# Reading a minibinder's interface with an integrase domain

The target is an integrase DNA-binding domain-containing protein from Enterobacterales.

Target sequence: MKLNARQVETAKPKDKVYKLADGGGLYLEVSAKGSKYWCMKYRRPTDKKEDRLAFGVWPVITFAQARAKRDEAKKLISQGIDPQAEQKEAQSENSGAYKFETIAREWHANNK

Starting binder: STKALVDREMEAFGKRIWNKIKGLPYDKALKYLQDVSGNFRAGHMNGFKEFDEKADGEDSEKQKKKRENMKNYMIWAFADMLVKLLEKISQ

Modelled complex:
């Protein structure tokens, strides 16, 4: 059953992260702290392993935009293209993604 | 110190974003936030996945849990920062 806007708006955090499915692999991930992220479950066309995409934060990324991103990803998958490779290329053009990985690597090195 | 590191970096990131958008028309500022939201979230998941695969062979279960807690805090902090910026441009 597809999500509606009220379900997304009123979804409350629980003790554990949980998902609200919209169909076609698209879901909203609700964290224990209450953040809501658009994600998509899919199988990589290259090796058939299960993977997931992240489309961004609700409500910055709207319901309609998340569905459009899902549809774009499904098209790439049908063409044999892994949509995660496309996101990785776009990400490297925005320095924010680099910073996030740098923070994670620094933390890991300091907490071994 | 994990929270302190994340908080410091997210504050700096939020300031850089604000400086980019604070003089823009709403539709352009919104578009910028949407691009940042999509690209940052995707980069976080992709970057951590590759790193996790290498580290899981070396890390103890306690270290794996600490790494997951840090990742979850970073995800929340990023979302919180972006929602606040969205509120600022929506005034």

All structures and binding effects described here are computed predictions rather than laboratory measurements.

## The target's Val60 loop and Trp107 helix

Problem: In round 1, what does changing the binder's Gln34 to Val and Leu82 to Met do to the strength of the complex?

Solution: It is predicted to weaken it. Gln34, on binder helix 2, lies against target Val60 and Ile61 and hydrogen-bonds to Gln65 and the Val60 backbone, bonds a valine side chain cannot make. Leu82, on binder helix 3, only grazes target Val57 and Val60. The variant cannot be placed reliably, and neither substitution can be blamed alone. The starting binder remains the current lead.

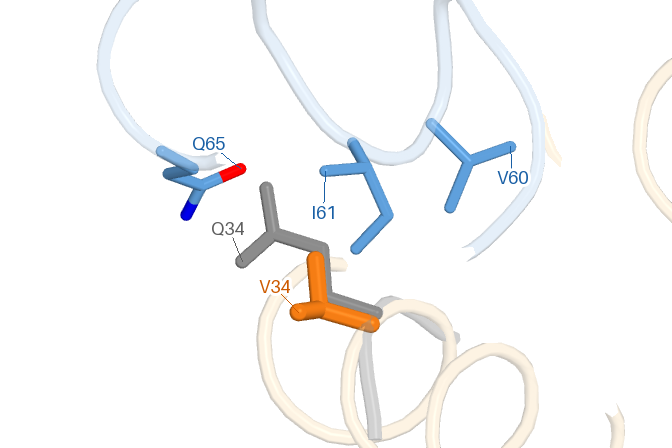
Gln34 to Val, overlaid on the earlier pose, with the old side chain gray, the new one orange, and target Val60, Ile61 and Gln65 blue. Dashes in these pictures mark polar contacts in a single prediction; the discussion ignores those that don't recur across predictions.

Problem: How do the binder substitutions of round 2, Gln34 to Asp and Lys49 to Gln, change binding?

Solution: They erode predicted binding, leave the pose uncertain and are dropped. Aspartate may be too short to reach Gln34's hydrogen-bond partners. Farther along helix 2, replacing Lys49 removes a like charge near target Arg44 but also gives up a salt bridge to target Asp51. Either change could be responsible.

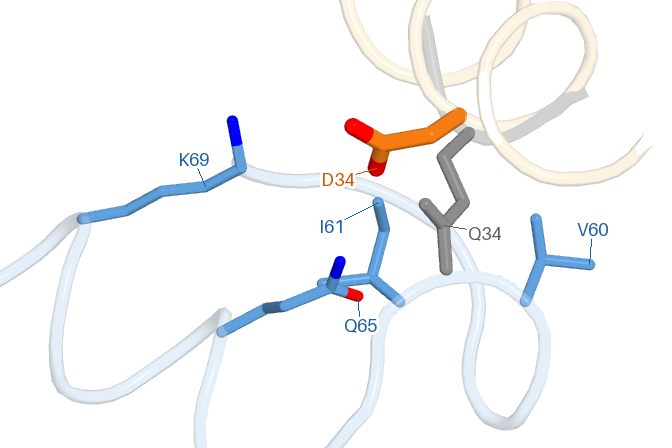
Gln34 to Asp, overlaid on the earlier pose, with target Val60, Ile61, Gln65 and Lys69.

Problem: Is round 3, binder Arg67 to Leu, an improvement or a regression over the current lead?

Solution: Neither; predicted binding is on par, and the lead stands. Both side chains rest against target Trp107 from helix 3, suggesting that this contact does not need arginine's charge.

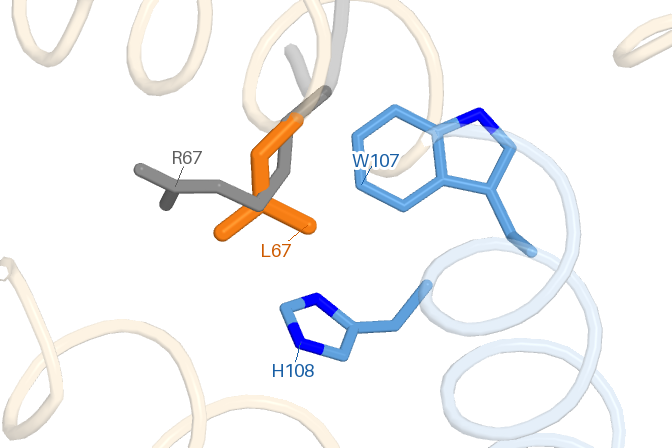
Arg67 to Leu, with target Trp107 and His108.

Problem: Round 4 changes binder Gln34 to Met and Met70 to Phe. What happens to complex formation?

Solution: It is predicted to be disfavoured, so neither substitution is kept. Methionine has roughly glutamine's reach but lacks its hydrogen-bonding amide. On helix 3, flexible Met70 fits against target Ile103 and Trp107, where a rigid ring might fit less easily. No dependable pose emerges, and the two effects cannot be separated.

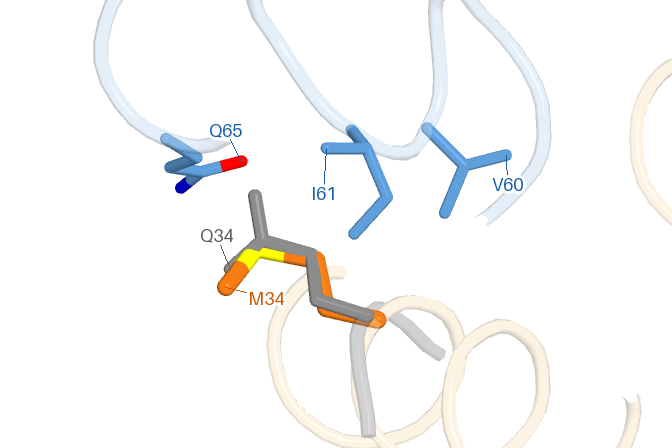
Gln34 to Met, with target Val60, Ile61 and Gln65.

## Binder helices 2 and 3 and the target's strands

Problem: What's the binding outcome of round 5, binder Ala79 to Val?

Solution: A predicted reduction, so alanine stays. Its methyl group, on helix 3, nestles against target Tyr37 and Val57. Branched valine may be too bulky there and is less comfortable in a helix, though the variant's placement is too uncertain to show a clash.

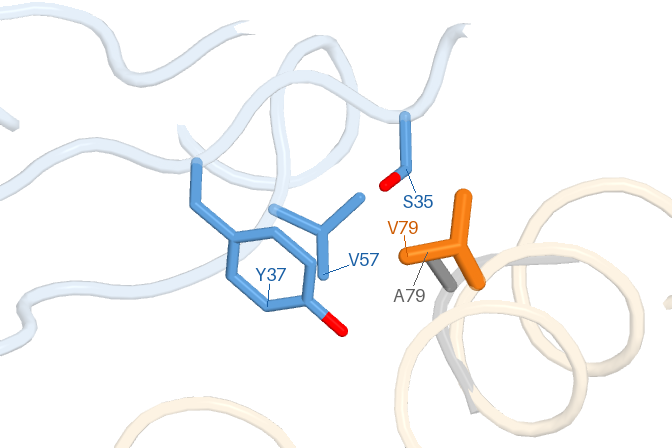
Ala79 to Val, overlaid on the earlier pose, with target Ser35, Tyr37 and Val57.

Problem: In round 6, what does binder Trp76 to Asp do to the strength of the complex?

Solution: It strengthens the modelled complex, and Asp76 joins the current lead. Tryptophan at this helix 3 position simply leans on target Lys33. Aspartate keeps that contact and adds hydrogen bonds to target Ser31 and Ser35. A small carboxylate probably suits this patch of hydroxyls and positive charge better than a large ring does. Elsewhere, binder Glu9, Phe40 and Met74 gain contacts with target Phe100, Ala97 and Ala104, respectively.

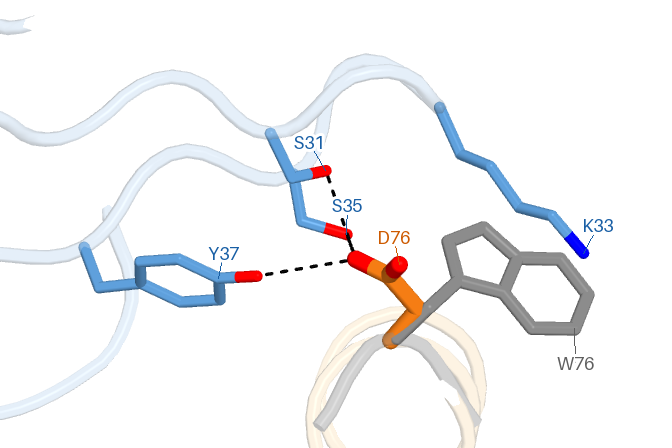
Trp76 to Asp, with target Ser31, Lys33, Ser35 and Tyr37.

Problem: How does round 7, binder Arg41 to Leu, change binding to the target?

Solution: It greatly boosts predicted binding and is carried forward. Arg41, on helix 2, touches target Tyr37 and Ala54 and forms a salt bridge with Glu29, but also sits near the target's positive Arg52. Leucine keeps the packing and extends it to target Gly56, while binder Met45 gains contact with Tyr37. A compact nonpolar fit and relief from repulsion appear to outweigh the lost salt bridge.

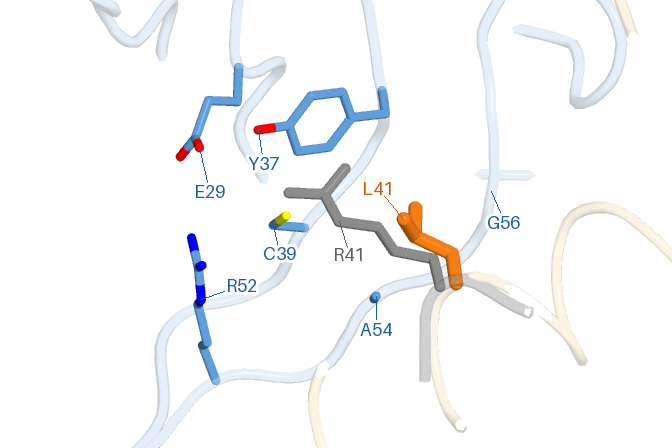
Arg41 to Leu, with target Glu29, Tyr37, Cys39, Arg52, Ala54 and Gly56.

Problem: Is round 8, binder Arg67 to Pro, an improvement or a regression?

Solution: A predicted regression, so arginine stays. In the current lead Arg67 only brushes target Trp107 and His108, and proline makes no lasting contact. Since leucine is tolerated here, the likelier cause is proline disturbing helix 3. Distant contacts shift too: binder Phe13 gains target Phe100 while binder Val6 loses it, and binder Leu82 leaves target Val57.

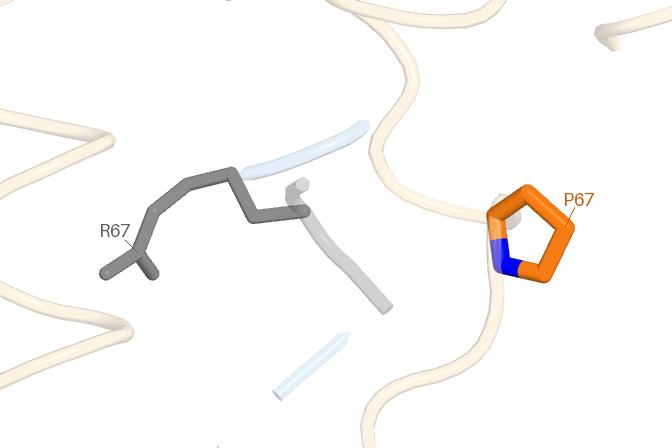
Arg67 to Pro, with the old binder overlaid on the new pose and no target residue near enough to draw.

Problem: How does complex formation respond in round 9 to binder Leu41 to Tyr?

Solution: It is predicted to be strongly disfavoured, and leucine is retained. Tyrosine keeps leucine's contacts with target Tyr37, Ala54 and Gly56 and even adds Val57. Other contacts come and go, with binder Met45 losing target Tyr37 and binder Phe13 losing target Gly96. The larger ring may shift how the binder sits, but the contacts alone do not explain so large a drop.

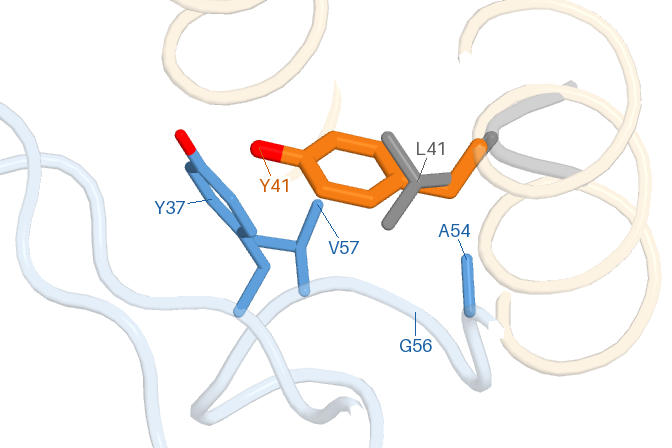
Leu41 to Tyr, with target Tyr37, Ala54, Gly56 and Val57.

## Around target Phe100 and Val57

Problem: What's the binding outcome of round 10, binder Phe48 to Asp together with Glu58 to Met?

Solution: A reduction in computed binding, so both are dropped. Phe48, on helix 2, covers target Ala104, while the binder's loop residue Glu58 hardly reaches target Lys112. Neither replacement holds a contact with the target. Trading hydrophobic packing for a charge is a plausible cost, although position 48 is not tested alone.

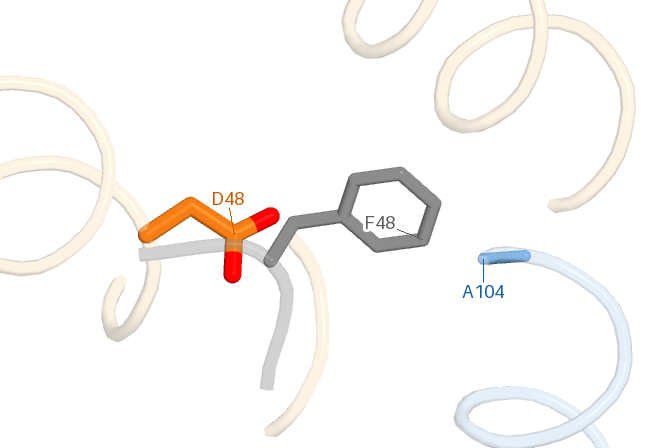
Phe48 to Asp, with target Ala104.

Problem: In round 11, what does binder Met10 to Phe do to the strength of the complex?

Solution: It is expected to weaken it, and methionine stays. Either side chain reaches target Phe100 from helix 1, but with phenylalanine, binder Val6 loses Phe100 and binder Phe13 loses target Gly96. The stiff ring may keep its own contact at its neighbours' expense.

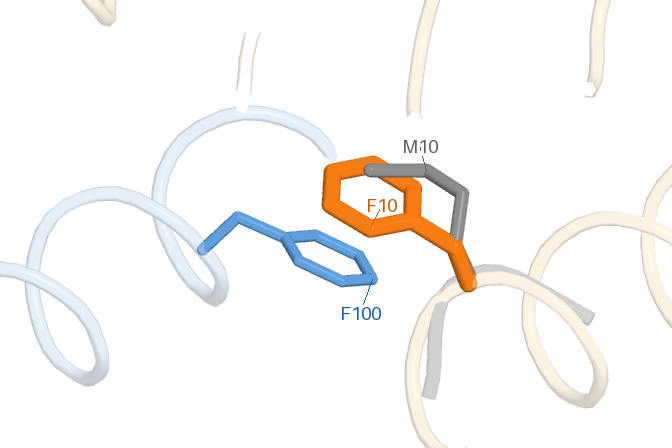
Met10 to Phe, with target Phe100.

Problem: How does round 12, binder Ala79 to Leu, change binding?

Solution: It sharply erodes predicted binding and is set aside. Ala79 sits against target Val57 in the current lead, whereas the leucine variant finds no convincing placement. Leucine is well suited to helices, so lack of room is the simplest explanation covering both it and valine.

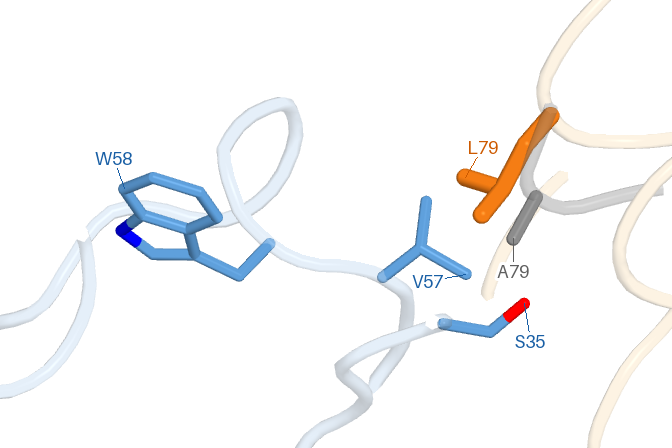
Ala79 to Leu, with target Ser35, Val57 and Trp58.

Problem: Is round 13, binder Gln34 to Tyr, an improvement or a regression over the current lead?

Solution: A large predicted regression, so glutamine remains. Tyrosine lies against target Ile61, Gln65 and Lys69 and hydrogen-bonds to Lys69. However, it loses the packing on target Val60 and the hydrogen bonds to Gln65 and the Val60 backbone. This lone substitution suggests that glutamine's particular reach and amide matter, consistent with the paired substitutions in rounds 1, 2 and 4.

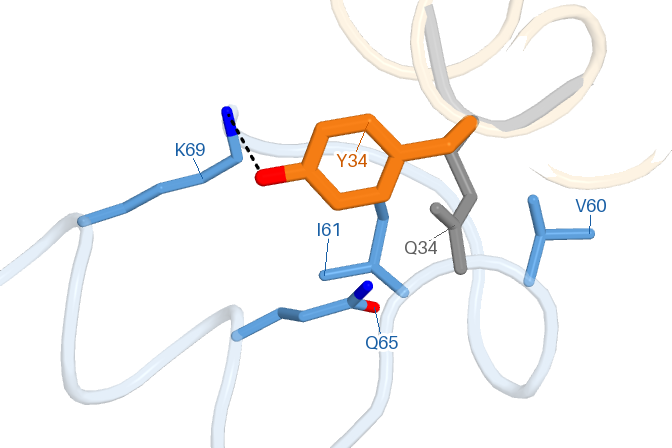
Gln34 to Tyr, with target Val60, Ile61, Gln65 and Lys69.

## The middle of binder helix 2 and the flanking contacts

Problem: Round 14 changes binder Ala42 to Asn and Gly47 to Leu. What happens to complex formation?

Solution: It is predicted to be favoured, and both helix 2 substitutions enter the current lead. Ala42 touches only target Gln87. Asparagine keeps that contact, settles against target Ala54, and hydrogen-bonds to its backbone and to target Gln84. Gly47 scarcely meets target Glu101 and Arg105, whereas leucine packs against both and may also steady the helix. Both changes make chemical sense, but their contributions cannot be separated.

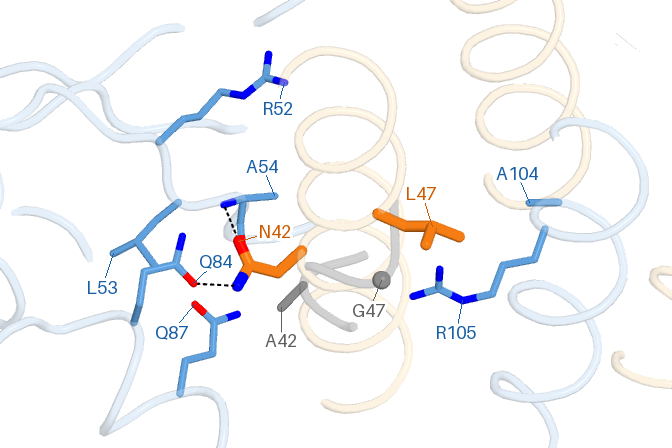
Ala42 to Asn and Gly47 to Leu, with target Arg52, Leu53, Ala54, Gln84, Gln87, Ala104 and Arg105.

Problem: What's the binding outcome of round 15, binder Phe13 to Leu?

Solution: No meaningful shift is predicted, and the lead keeps Phe13. This helix 1 ring touches target Gly96 and Phe100, while leucine retains only Phe100. A smaller hydrophobic side chain appears to be enough.

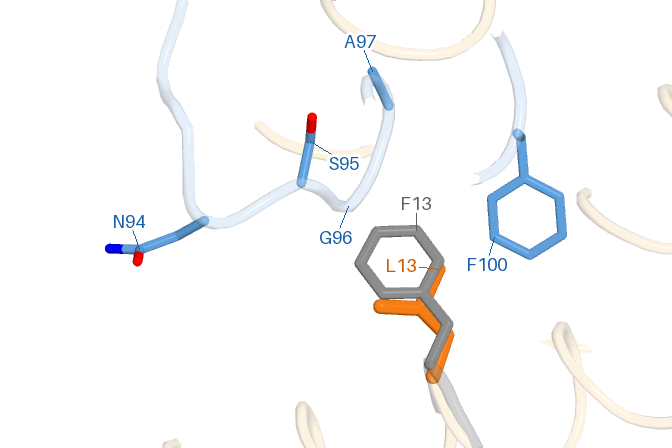
Phe13 to Leu, with target Asn94, Ser95, Gly96, Ala97 and Phe100.

Problem: In round 16, what does binder Leu30 to Tyr do to the strength of the complex?

Solution: Nothing notable in the prediction, so leucine stays. Leu30, on helix 2, skims target Val60, while tyrosine rests on it and hydrogen-bonds to its backbone. The new bond may do little more than replace one with water.

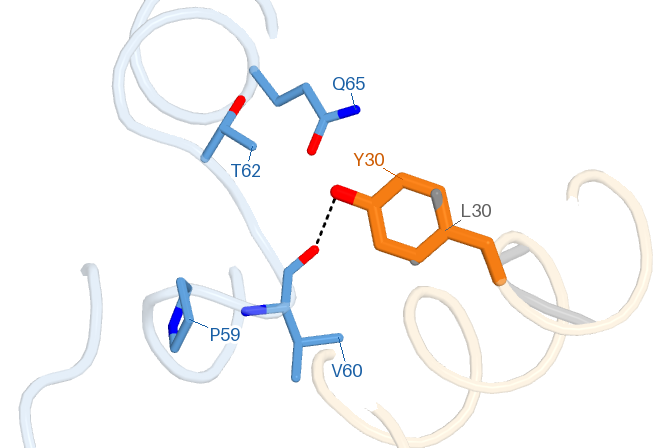
Leu30 to Tyr, with target Pro59, Val60, Thr62 and Gln65.

Problem: How do the binder substitutions of round 17, Glu9 to Ala and Arg16 to Gly, change binding?

Solution: They leave predicted binding about as it is and are not adopted. On helix 1, alanine keeps Glu9's packing against target Lys99 and Phe100 but loses Ile103 and the salt bridge to Lys99. Glycine gives up Arg16's faint contact with target Gly96. Unless the two changes offset each other, that salt bridge seems to contribute little.

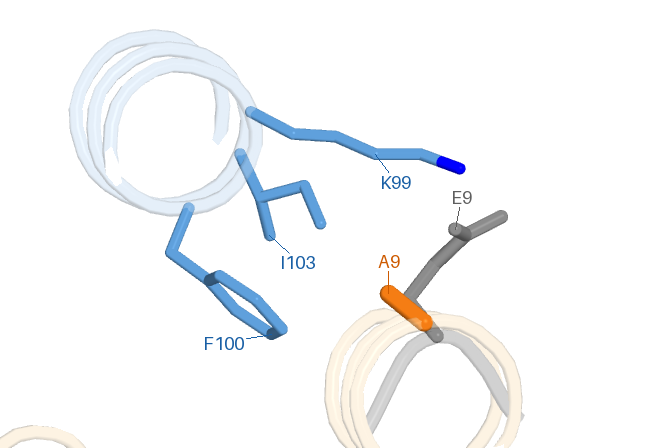
Glu9 to Ala, with target Lys99, Phe100 and Ile103.

Problem: Is round 18, binder Gly38 to Thr, an improvement or a regression?

Solution: Neither; computed binding is on par, and glycine stays. The backbone of Gly38, on helix 2, hydrogen-bonds to target Gln87. Threonine instead touches target Phe55 and bonds to its backbone, while binder Asn42 loses its bond to target Gln84. The gains and losses may roughly cancel.

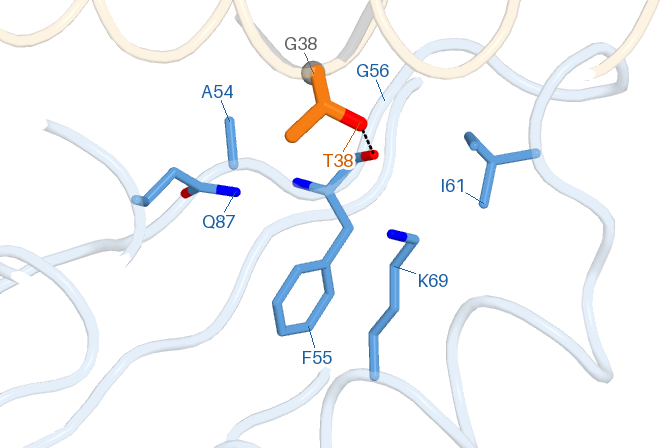
Gly38 to Thr, with target Ala54, Phe55, Gly56, Ile61, Lys69 and Gln87.

Problem: How does complex formation respond in round 19 to binder Lys66 to Gln?

Solution: It is predicted to be essentially unaffected, and the current lead stands. Both side chains lie against target Trp107 from helix 3. As at binder position 67, the positive charge appears dispensable.

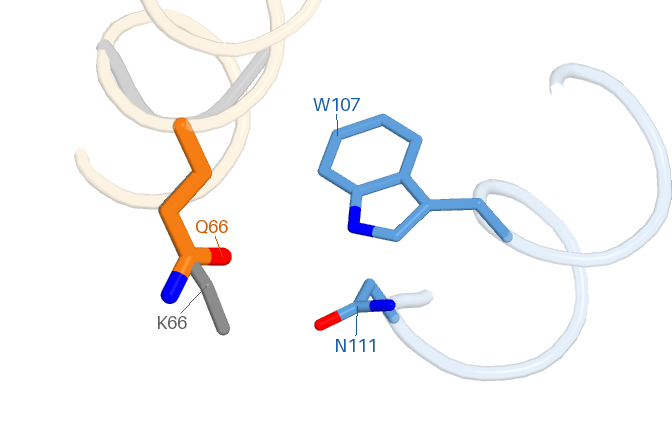
Lys66 to Gln, with target Trp107 and Asn111.

## The whole interface

The best design overall is the lead from round 14, carrying Arg41 to Leu, Ala42 to Asn, Gly47 to Leu and Trp76 to Asp. It is predicted to bind far better than the start, with a confidently modelled interface.

Final binder: STKALVDREMEAFGKRIWNKIKGLPYDKALKYLQDVSGNFLNGHMNLFKEFDEKADGEDSEKQKKKRENMKNYMIDAFADMLVKLLEKISQ

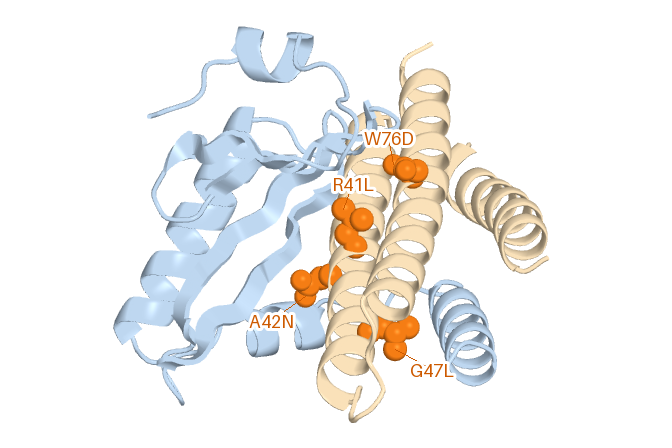
The final complex, with the target pale blue, the binder pale orange and the side chains that differ from the start as orange spheres.

The predictions favour a close match of size and chemistry along the target's strands and neighbouring loops. Binder position 41 does best with compact, nonpolar leucine against target Tyr37 and Gly56, and far worse with arginine or tyrosine. Binder position 79 prefers small alanine beside target Val57. Among the binder's polar residues, Asp76 suits target Ser31, Lys33 and Ser35, while Gln34 links target Gln65 and the Val60 backbone. The binder's Asn42 and Leu47 are favoured as a pair, one adding hydrogen bonds and the other packing.

Along the target helix bearing Phe100, Ala104 and Trp107, the predictions lean toward nonpolar packing. They favour flexible methionine at binder position 10, accept phenylalanine or leucine at 13 and, on the weaker evidence of paired substitutions, support keeping Phe48 and Met70. The charges at binder positions 9, 66 and 67 look optional.

The changes to avoid, by these predictions, are replacing the binder's Gln34, enlarging Ala79, putting an aromatic ring at 10 or 41, and placing proline in the helix at 67.